# Interface edits in a minibinder against acyl carrier protein

The target was bacterial acyl carrier protein.

Target sequence: MALFDEIKEVIVKELSVEADKVTPEAEFVKDLNADSLDVVELIMALEEKFGVNIPDEEANKIQKVGDVVAFIEAHK

Starting binder sequence: SFEGLPDAEKKRIVLKVFVPLVRERGRRYGFSESEIEEFISLIEKMLWDHLKQLAVRFLKRQGPASFRRLLNVARVVVRMQ

Predicted structure:
Amino acid sequence: MALFDEIKEVIVKELSVEADKVTPEAEFVKDLNADSLDVVELIMALEEKFGVNIPDEEANKIQKVGDVVAFIEAHK
Amino acid sequence: SFEGLPDAEKKRIVLKVFVPLVRERGRRYGFSESEIEEFISLIEKMLWDHLKQLAVRFLKRQGPASFRRLLNVARVVVRMQ
Repeated sequence: MALFDEIKEVIVKELSVEADKVTPEAEFVKDLNADSLDVVELIMALEEKFGVNIPDEEANKIQKVGDVVAFIEAHK
Repeated sequence: SFEGLPDAEKKRIVLKVFVPLVRERGRRYGFSESEIEEFISLIEKMLWDHLKQLAVRFLKRQGPASFRRLLNVARVVVRMQ
């Protein structure tokens, strides 16, 4: 299963959003109905699943699904 | 009215209720006094918009697992803000 599909599965579960809305361009707050704490909880879930650590300065730059995919792909 | 108050006043009013609730539930669920005091310190440092969001989750999500998860969320939020 591709990394994007694994990340999408986590996003769908954590944010309770429709899978077809989860695209690389989708913004968490703007498009996926997330508030700032939802994004924090999502980051925590992704760190746990993929065994990565997302530093605060990188976490603060995360706005869209593609941002998470790029980070995890580069650091897993 | 509450809605017209500055964020600092809203926060002060909410914390008067929220701090004792954190202590009560933390002790009920078996958390250490140091963990409980840390949680209190974190919510006292949180910006109003984050505190408001956390308080709603705290009221809706009960139990020791939820308490620990929200403590961890507070740690991350304060660190990042």

All structures and binding effects reported here were computed, and none was measured.

## 1. Positions 57, 69 and 79

Leucine in place of Arg57, tyrosine in place of Arg69 and isoleucine in place of Arg79 gave a far poorer predicted binder than the starting design. The arginines had formed salt bridges with the target: Arg57 with Asp35, Asp38 and Glu41, Arg69 with Glu14 and Glu41, and Arg79 with Asp56. The candidate could not be placed reliably, probably because so much charge pairing was removed together. The starting design remained the parent, the best design so far and the basis for further edits.

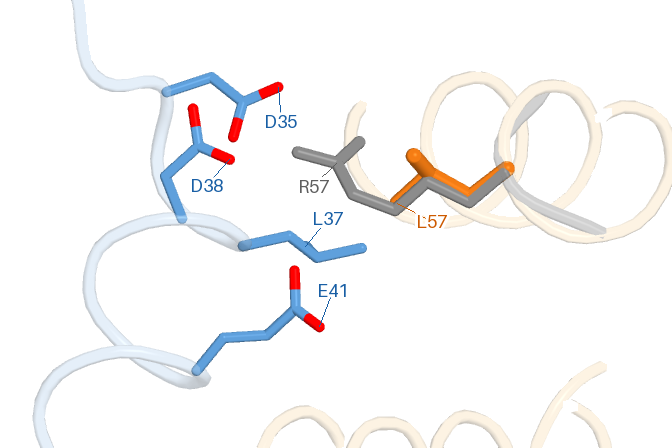
Leucine (orange) in place of Arg57 (gray), overlaid on the parent's pose, with target Asp35, Leu37, Asp38 and Glu41 (blue). Dashes in these pictures mark polar contacts in a single prediction; the description keeps to bonds found in a majority of the models.

## 2. Position 72

Proline in place of Asn72 was predicted to destabilize binding. Either residue only grazed target Met44, so the contacts did not explain the loss. Proline lacks the backbone amide hydrogen used in helical hydrogen bonding and may have disturbed the binder's helix 4.

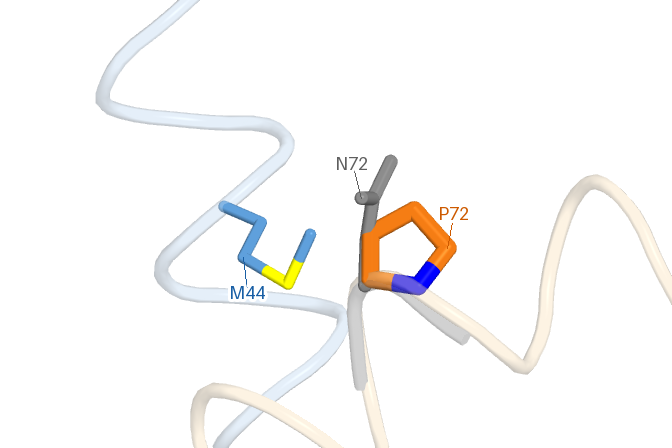
Proline in place of Asn72, with target Met44.

## 3. Positions 50, 73 and 77

The candidate with lysine in place of His50, leucine in place of Val73 and isoleucine in place of Val77 performed worse than the parent in the predictions. Lys50 stayed against target Leu37 and added a hydrogen bond to Ser36. Leu73 exchanged target Leu37 for Val40, Ile77 lost Val40, and binder Gln53 lost its contact with target Asp35. No single edit could be assigned the decline.

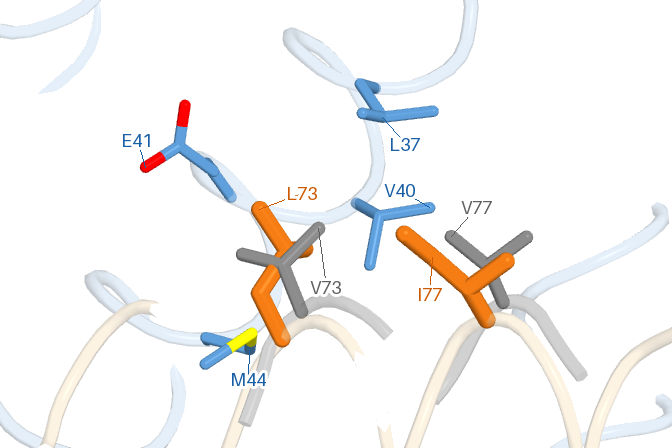
Leucine in place of Val73 and isoleucine in place of Val77, with target Leu37, Val40, Glu41 and Met44.

## 4. Position 73

Versus the parent, the candidate with phenylalanine in place of Val73 was predicted to be much the weaker binder. The valine, on helix 4, had nestled against target Leu37, Glu41 and Met44. No dependable complex emerged with phenylalanine, suggesting that a rigid aromatic ring did not fit this space.

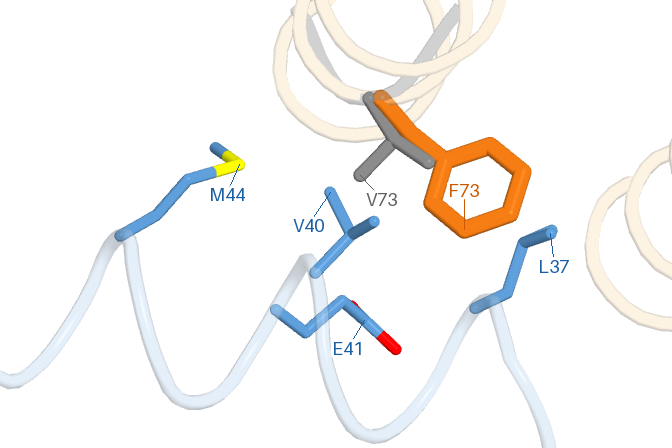
Phenylalanine in place of Val73, overlaid on the parent's pose, with target Leu37, Val40, Glu41 and Met44.

## 5. Position 73

Leucine in place of Val73, on its own, improved predicted binding. It kept target Leu37 and Glu41 and reached Val40 instead of Met44, while binder Gln53 gained a hydrogen bond to the backbone of target Leu37. A longer, flexible aliphatic chain probably filled the site better, which also pointed to the accompanying edits as the problem in candidate 3. This candidate became the parent.

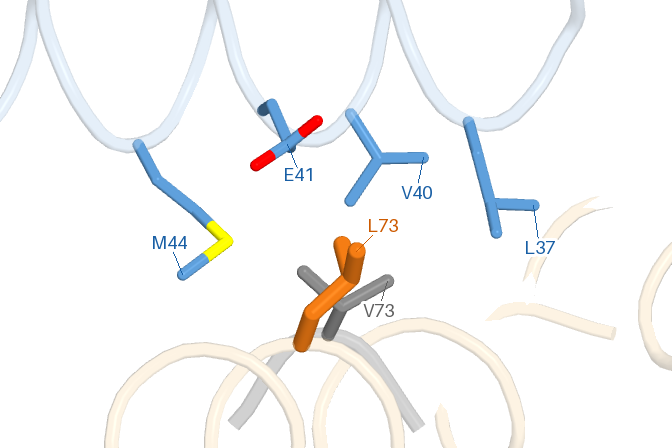
Leucine in place of Val73, with target Leu37, Val40, Glu41 and Met44.

## 6. Position 53

Tryptophan in place of Gln53 gave a far poorer predicted binder than the parent. From helix 3, the glutamine had rested against target Asp35 and Leu37 and hydrogen bonded to the Leu37 backbone. The candidate's placement was uncertain, plausibly because the bulky indole could not reproduce that close polar fit.

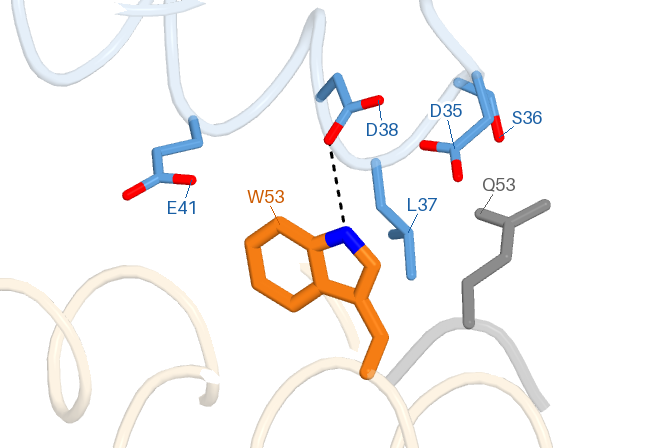
Tryptophan in place of Gln53, with target Asp35, Ser36, Leu37, Asp38 and Glu41.

## 7. Positions 57, 72 and 80

Valine in place of Arg57, isoleucine in place of Asn72 and asparagine in place of Met80 were together computed to be strongly destabilizing for binding. No reliable bound arrangement was found. Valine could not replace the salt bridges to target Asp35, Asp38 and Glu41, and asparagine was shorter and more polar than the methionine that had lain against target Asp56 and Ala59. Either edit could have contributed, but neither was isolated.

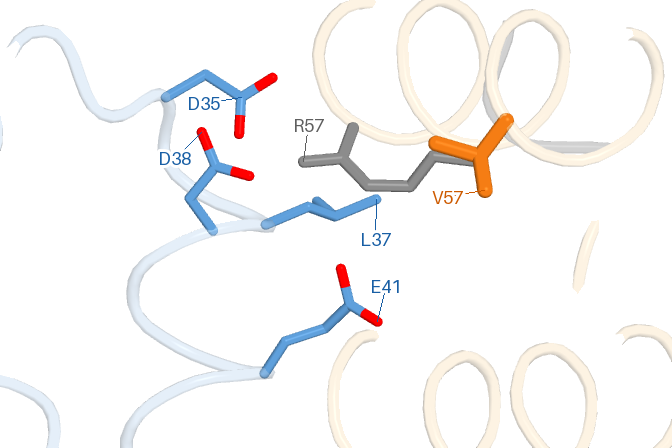
Valine in place of Arg57, overlaid on the parent's pose, with target Asp35, Leu37, Asp38 and Glu41.

## 8. Position 55

With tyrosine in place of Ala55, the modelled binder performed about on a par with the parent. Neither residue at this helix 3 position made lasting contact with the target, so the ring apparently added nothing to the interface. The edit was not kept.

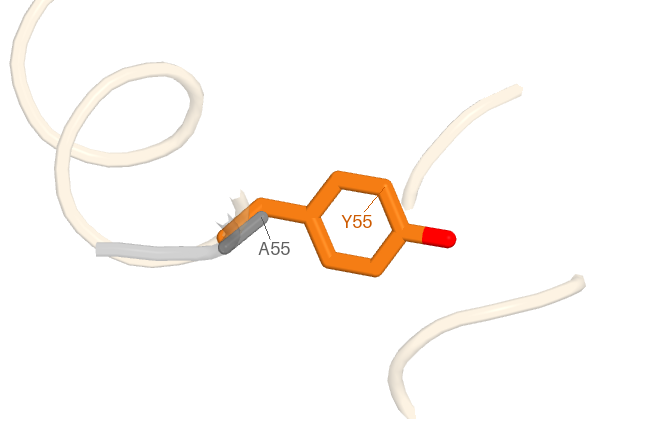
Tyrosine in place of Ala55, with no target residue near enough to be drawn.

## 9. Positions 1, 62 and 76

Versus the parent, the candidate with asparagine in place of Ser1, threonine in place of Gln62 and arginine in place of Val76 was predicted to be much the stronger binder. Arg76 preserved the valine's contacts with target Val40 and Met44, and added salt bridges to Glu47 and Asp56 and a hydrogen bond to the Ile54 backbone. Binder Met80 also gained contact with target Val40 and Asn60, and its backbone hydrogen bonded to Asn60.

The binder's loop positions 1 and 62 did not steadily engage the target before or after. Arg76, able to span a hydrophobic patch and reach the acids beyond it, was therefore the likeliest contributor, although it was not introduced alone. All three edits passed into the new parent.

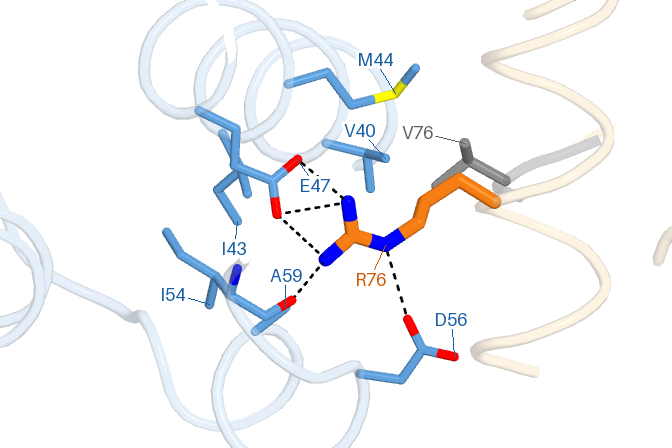
Arginine in place of Val76, with target Val40, Ile43, Met44, Glu47, Ile54, Asp56 and Ala59.

## 10. Position 77

Leucine in place of Val77 had essentially no effect on predicted binding. Both side chains met target Leu37 and Val40, so the larger one found no new partner, and binder Gln53 lost its hydrogen bond to the Leu37 backbone. Valine was retained.

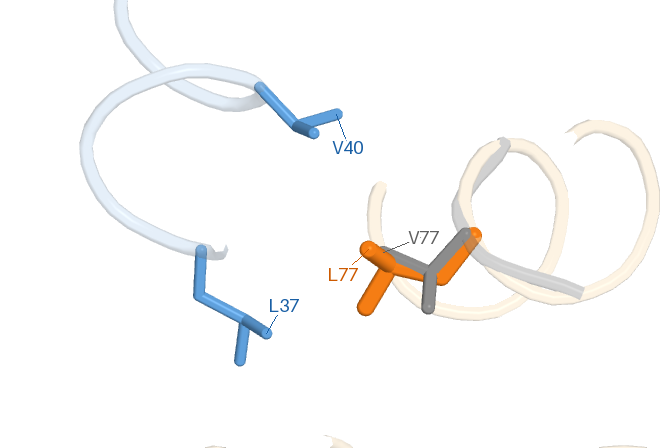
Leucine in place of Val77, with target Leu37 and Val40.

## 11. Position 57

Lysine in place of Arg57 yielded a binder expected to be tighter than the parent. Lysine kept the salt bridges to target Asp35 and Asp38 and the contact with Leu37, but not the bridge to Glu41, and binder Gln53 no longer lay against target Leu37. These losses did not explain the gain. Target Glu41 was still paired with binder Arg61 and Arg69, which may have made that bridge dispensable. This candidate became the parent.

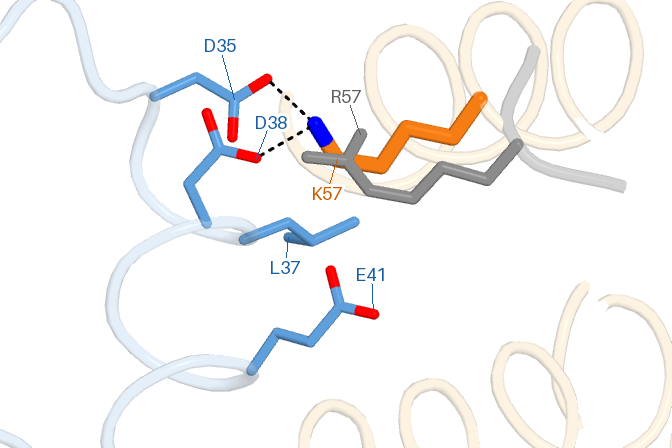
Lysine in place of Arg57, with target Asp35, Leu37, Asp38 and Glu41.

## 12. Positions 57, 76 and 80

Arginine in place of Lys57, alanine in place of Arg76 and leucine in place of Met80 gave a far poorer predicted binder than the parent. Ala76 touched only target Met44, losing Val40 and the polar links to Glu47, Ile54 and Asp56, while Leu80 lost target Asn60. Arg57 regained target Glu41 but reversed a favorable edit. The losses at position 76 looked the most serious, though the effects were not separated.

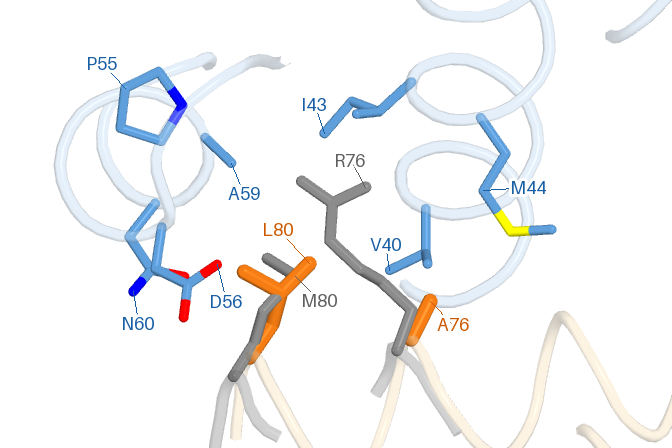
Leucine in place of Met80 and alanine in place of Arg76, with target residues including Val40, Met44, Asp56, Ala59 and Asn60.

## 13. Position 80

Glutamine in place of Met80 was predicted to destabilize binding. It stayed against target Asp56 and hydrogen bonded to Asn60, but gave up the methionine's packing with Val40, Ala59 and Asn60. Binder Gln53 recovered its packing against target Leu37. The polar amide apparently could not substitute for methionine's nonpolar surface.

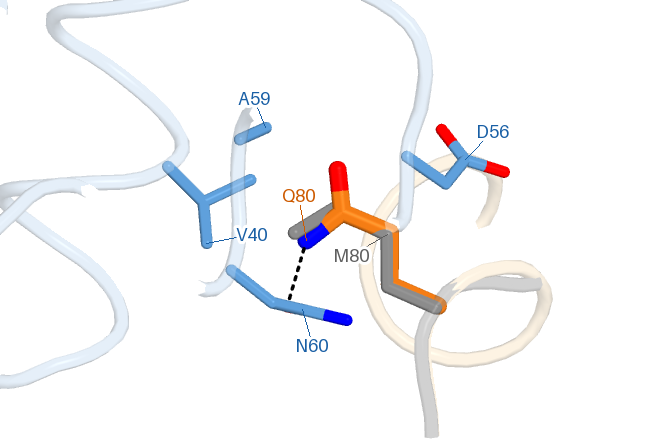
Glutamine in place of Met80, with target Val40, Asp56, Ala59 and Asn60.

## 14. Position 76

The candidate with glutamate in place of Arg76 performed far worse than the parent in the predictions, and its position on the target was unresolved. The edit put a negative charge where arginine had paired with target Glu47 and Asp56, probably turning attraction into repulsion. It also removed the hydrogen bond donor for the target's Ile54 backbone.

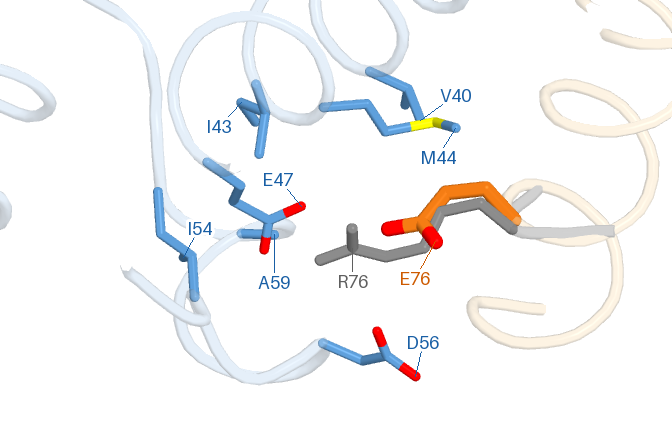
Glutamate in place of Arg76, overlaid on the parent's pose, with target residues including Val40, Met44, Glu47, Ile54 and Asp56.

## 15. Position 72

Versus the parent, valine in place of Asn72 was predicted to give a roughly equal binder. Valine made firmer contact with target Met44, which asparagine had only brushed, and binder Gln53 gained a hydrogen bond to the backbone of target Ser36. These additions seemingly counted for little, and the parent was unchanged.

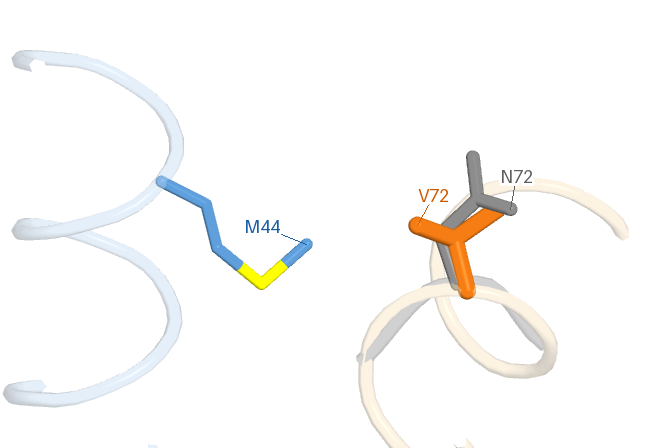
Valine in place of Asn72, with target Met44.

## 16. Positions 50, 57 and 76

Aspartate in place of His50, arginine in place of Lys57 and alanine in place of Arg76 greatly weakened predicted binding. Asp50 kept target Leu37 and added a hydrogen bond to Ser36, and Arg57 again reached target Glu41. Ala76, however, merely skimmed target Val40 and Met44 and made none of the arginine's polar links, and binder Met80 no longer rested against target Asn60. The result resembled that of candidate 12, which shared the edits at positions 57 and 76.

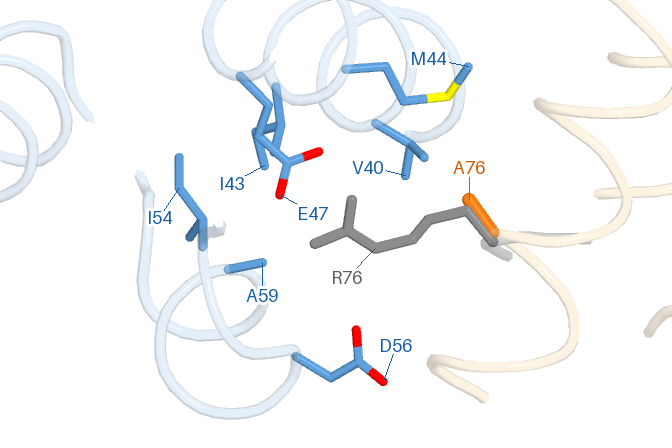
Alanine in place of Arg76, with target residues including Val40, Met44, Glu47, Ile54 and Asp56.

## 17. Position 8

Glutamate in place of Ala8 yielded a binder expected to be about level with the parent. This helix 1 position had no persistent target contact with either side chain, although binder Gln53 settled back against target Leu37. The added negative charge was probably tolerated because it lay outside the interface. The edit was not carried forward.

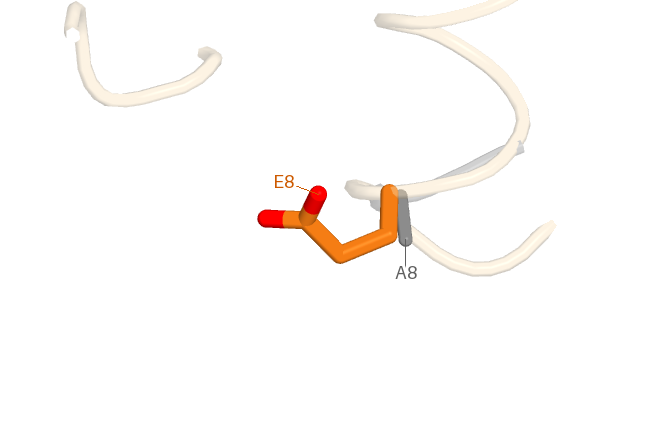
Glutamate in place of Ala8, with no target residue near enough to be drawn.

## 18. Positions 69, 76 and 80

Leucine in place of Arg69, phenylalanine in place of Arg76 and aspartate in place of Met80 gave a far poorer predicted binder than the parent. No trustworthy complex was obtained. The edits removed the arginines that had paired with target Glu14, Glu41, Glu47 and Asp56, and put an acid where methionine had touched target Asp56. Lost attraction and new repulsion may both have contributed.

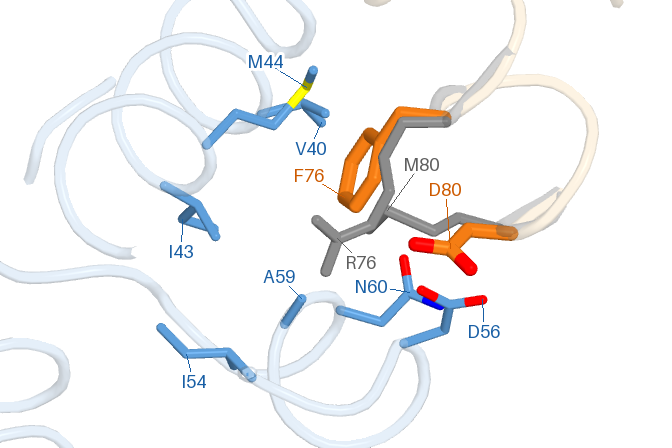
Phenylalanine in place of Arg76 and aspartate in place of Met80, overlaid on the parent's pose, with target residues including Val40, Met44, Asp56 and Asn60.

## Final design and target preferences

Candidate 11 was the best design overall and was predicted to bind far better than the starting design. It carried asparagine in place of Ser1, lysine in place of Arg57, threonine in place of Gln62, leucine in place of Val73 and arginine in place of Val76.

Final binder sequence: NFEGLPDAEKKRIVLKVFVPLVRERGRRYGFSESEIEEFISLIEKMLWDHLKQLAVKFLKRTGPASFRRLLNLARRVVRMQ

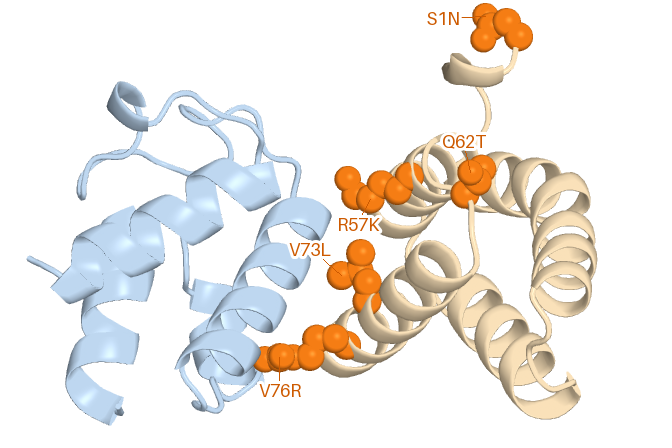
The final complex, with the target in pale blue, the binder in pale orange and the side chains that differ from the start as orange spheres.

The predictions favored a binder whose helices 3 and 4 covered the target's hydrophobic Leu37, Val40 and Met44 while presenting positive charges to the surrounding acids. Binder Arg76 did both, crossing target Val40 and Met44 to reach Glu47, Asp56 and the Ile54 backbone. Lysine was preferred to arginine at binder position 57, facing target Asp35 and Asp38. Binder Arg61 and Arg69 paired with target Glu41, Arg69 also with Glu14, and Arg79 with Asp56.

At the binder's nonpolar contacts, the predictions favored leucine at 73, valine or leucine at 77 and methionine at 80. Binder His50 and Leu54 covered target Leu37, while Gln53 supplied hydrogen bonds to target Ser36 and the Leu37 backbone. The predictions disfavored phenylalanine at 73, tryptophan at 53, proline at 72, glutamine at 80 and glutamate at 76, along with every combination that removed the positive charge from binder position 57, 69 or 76.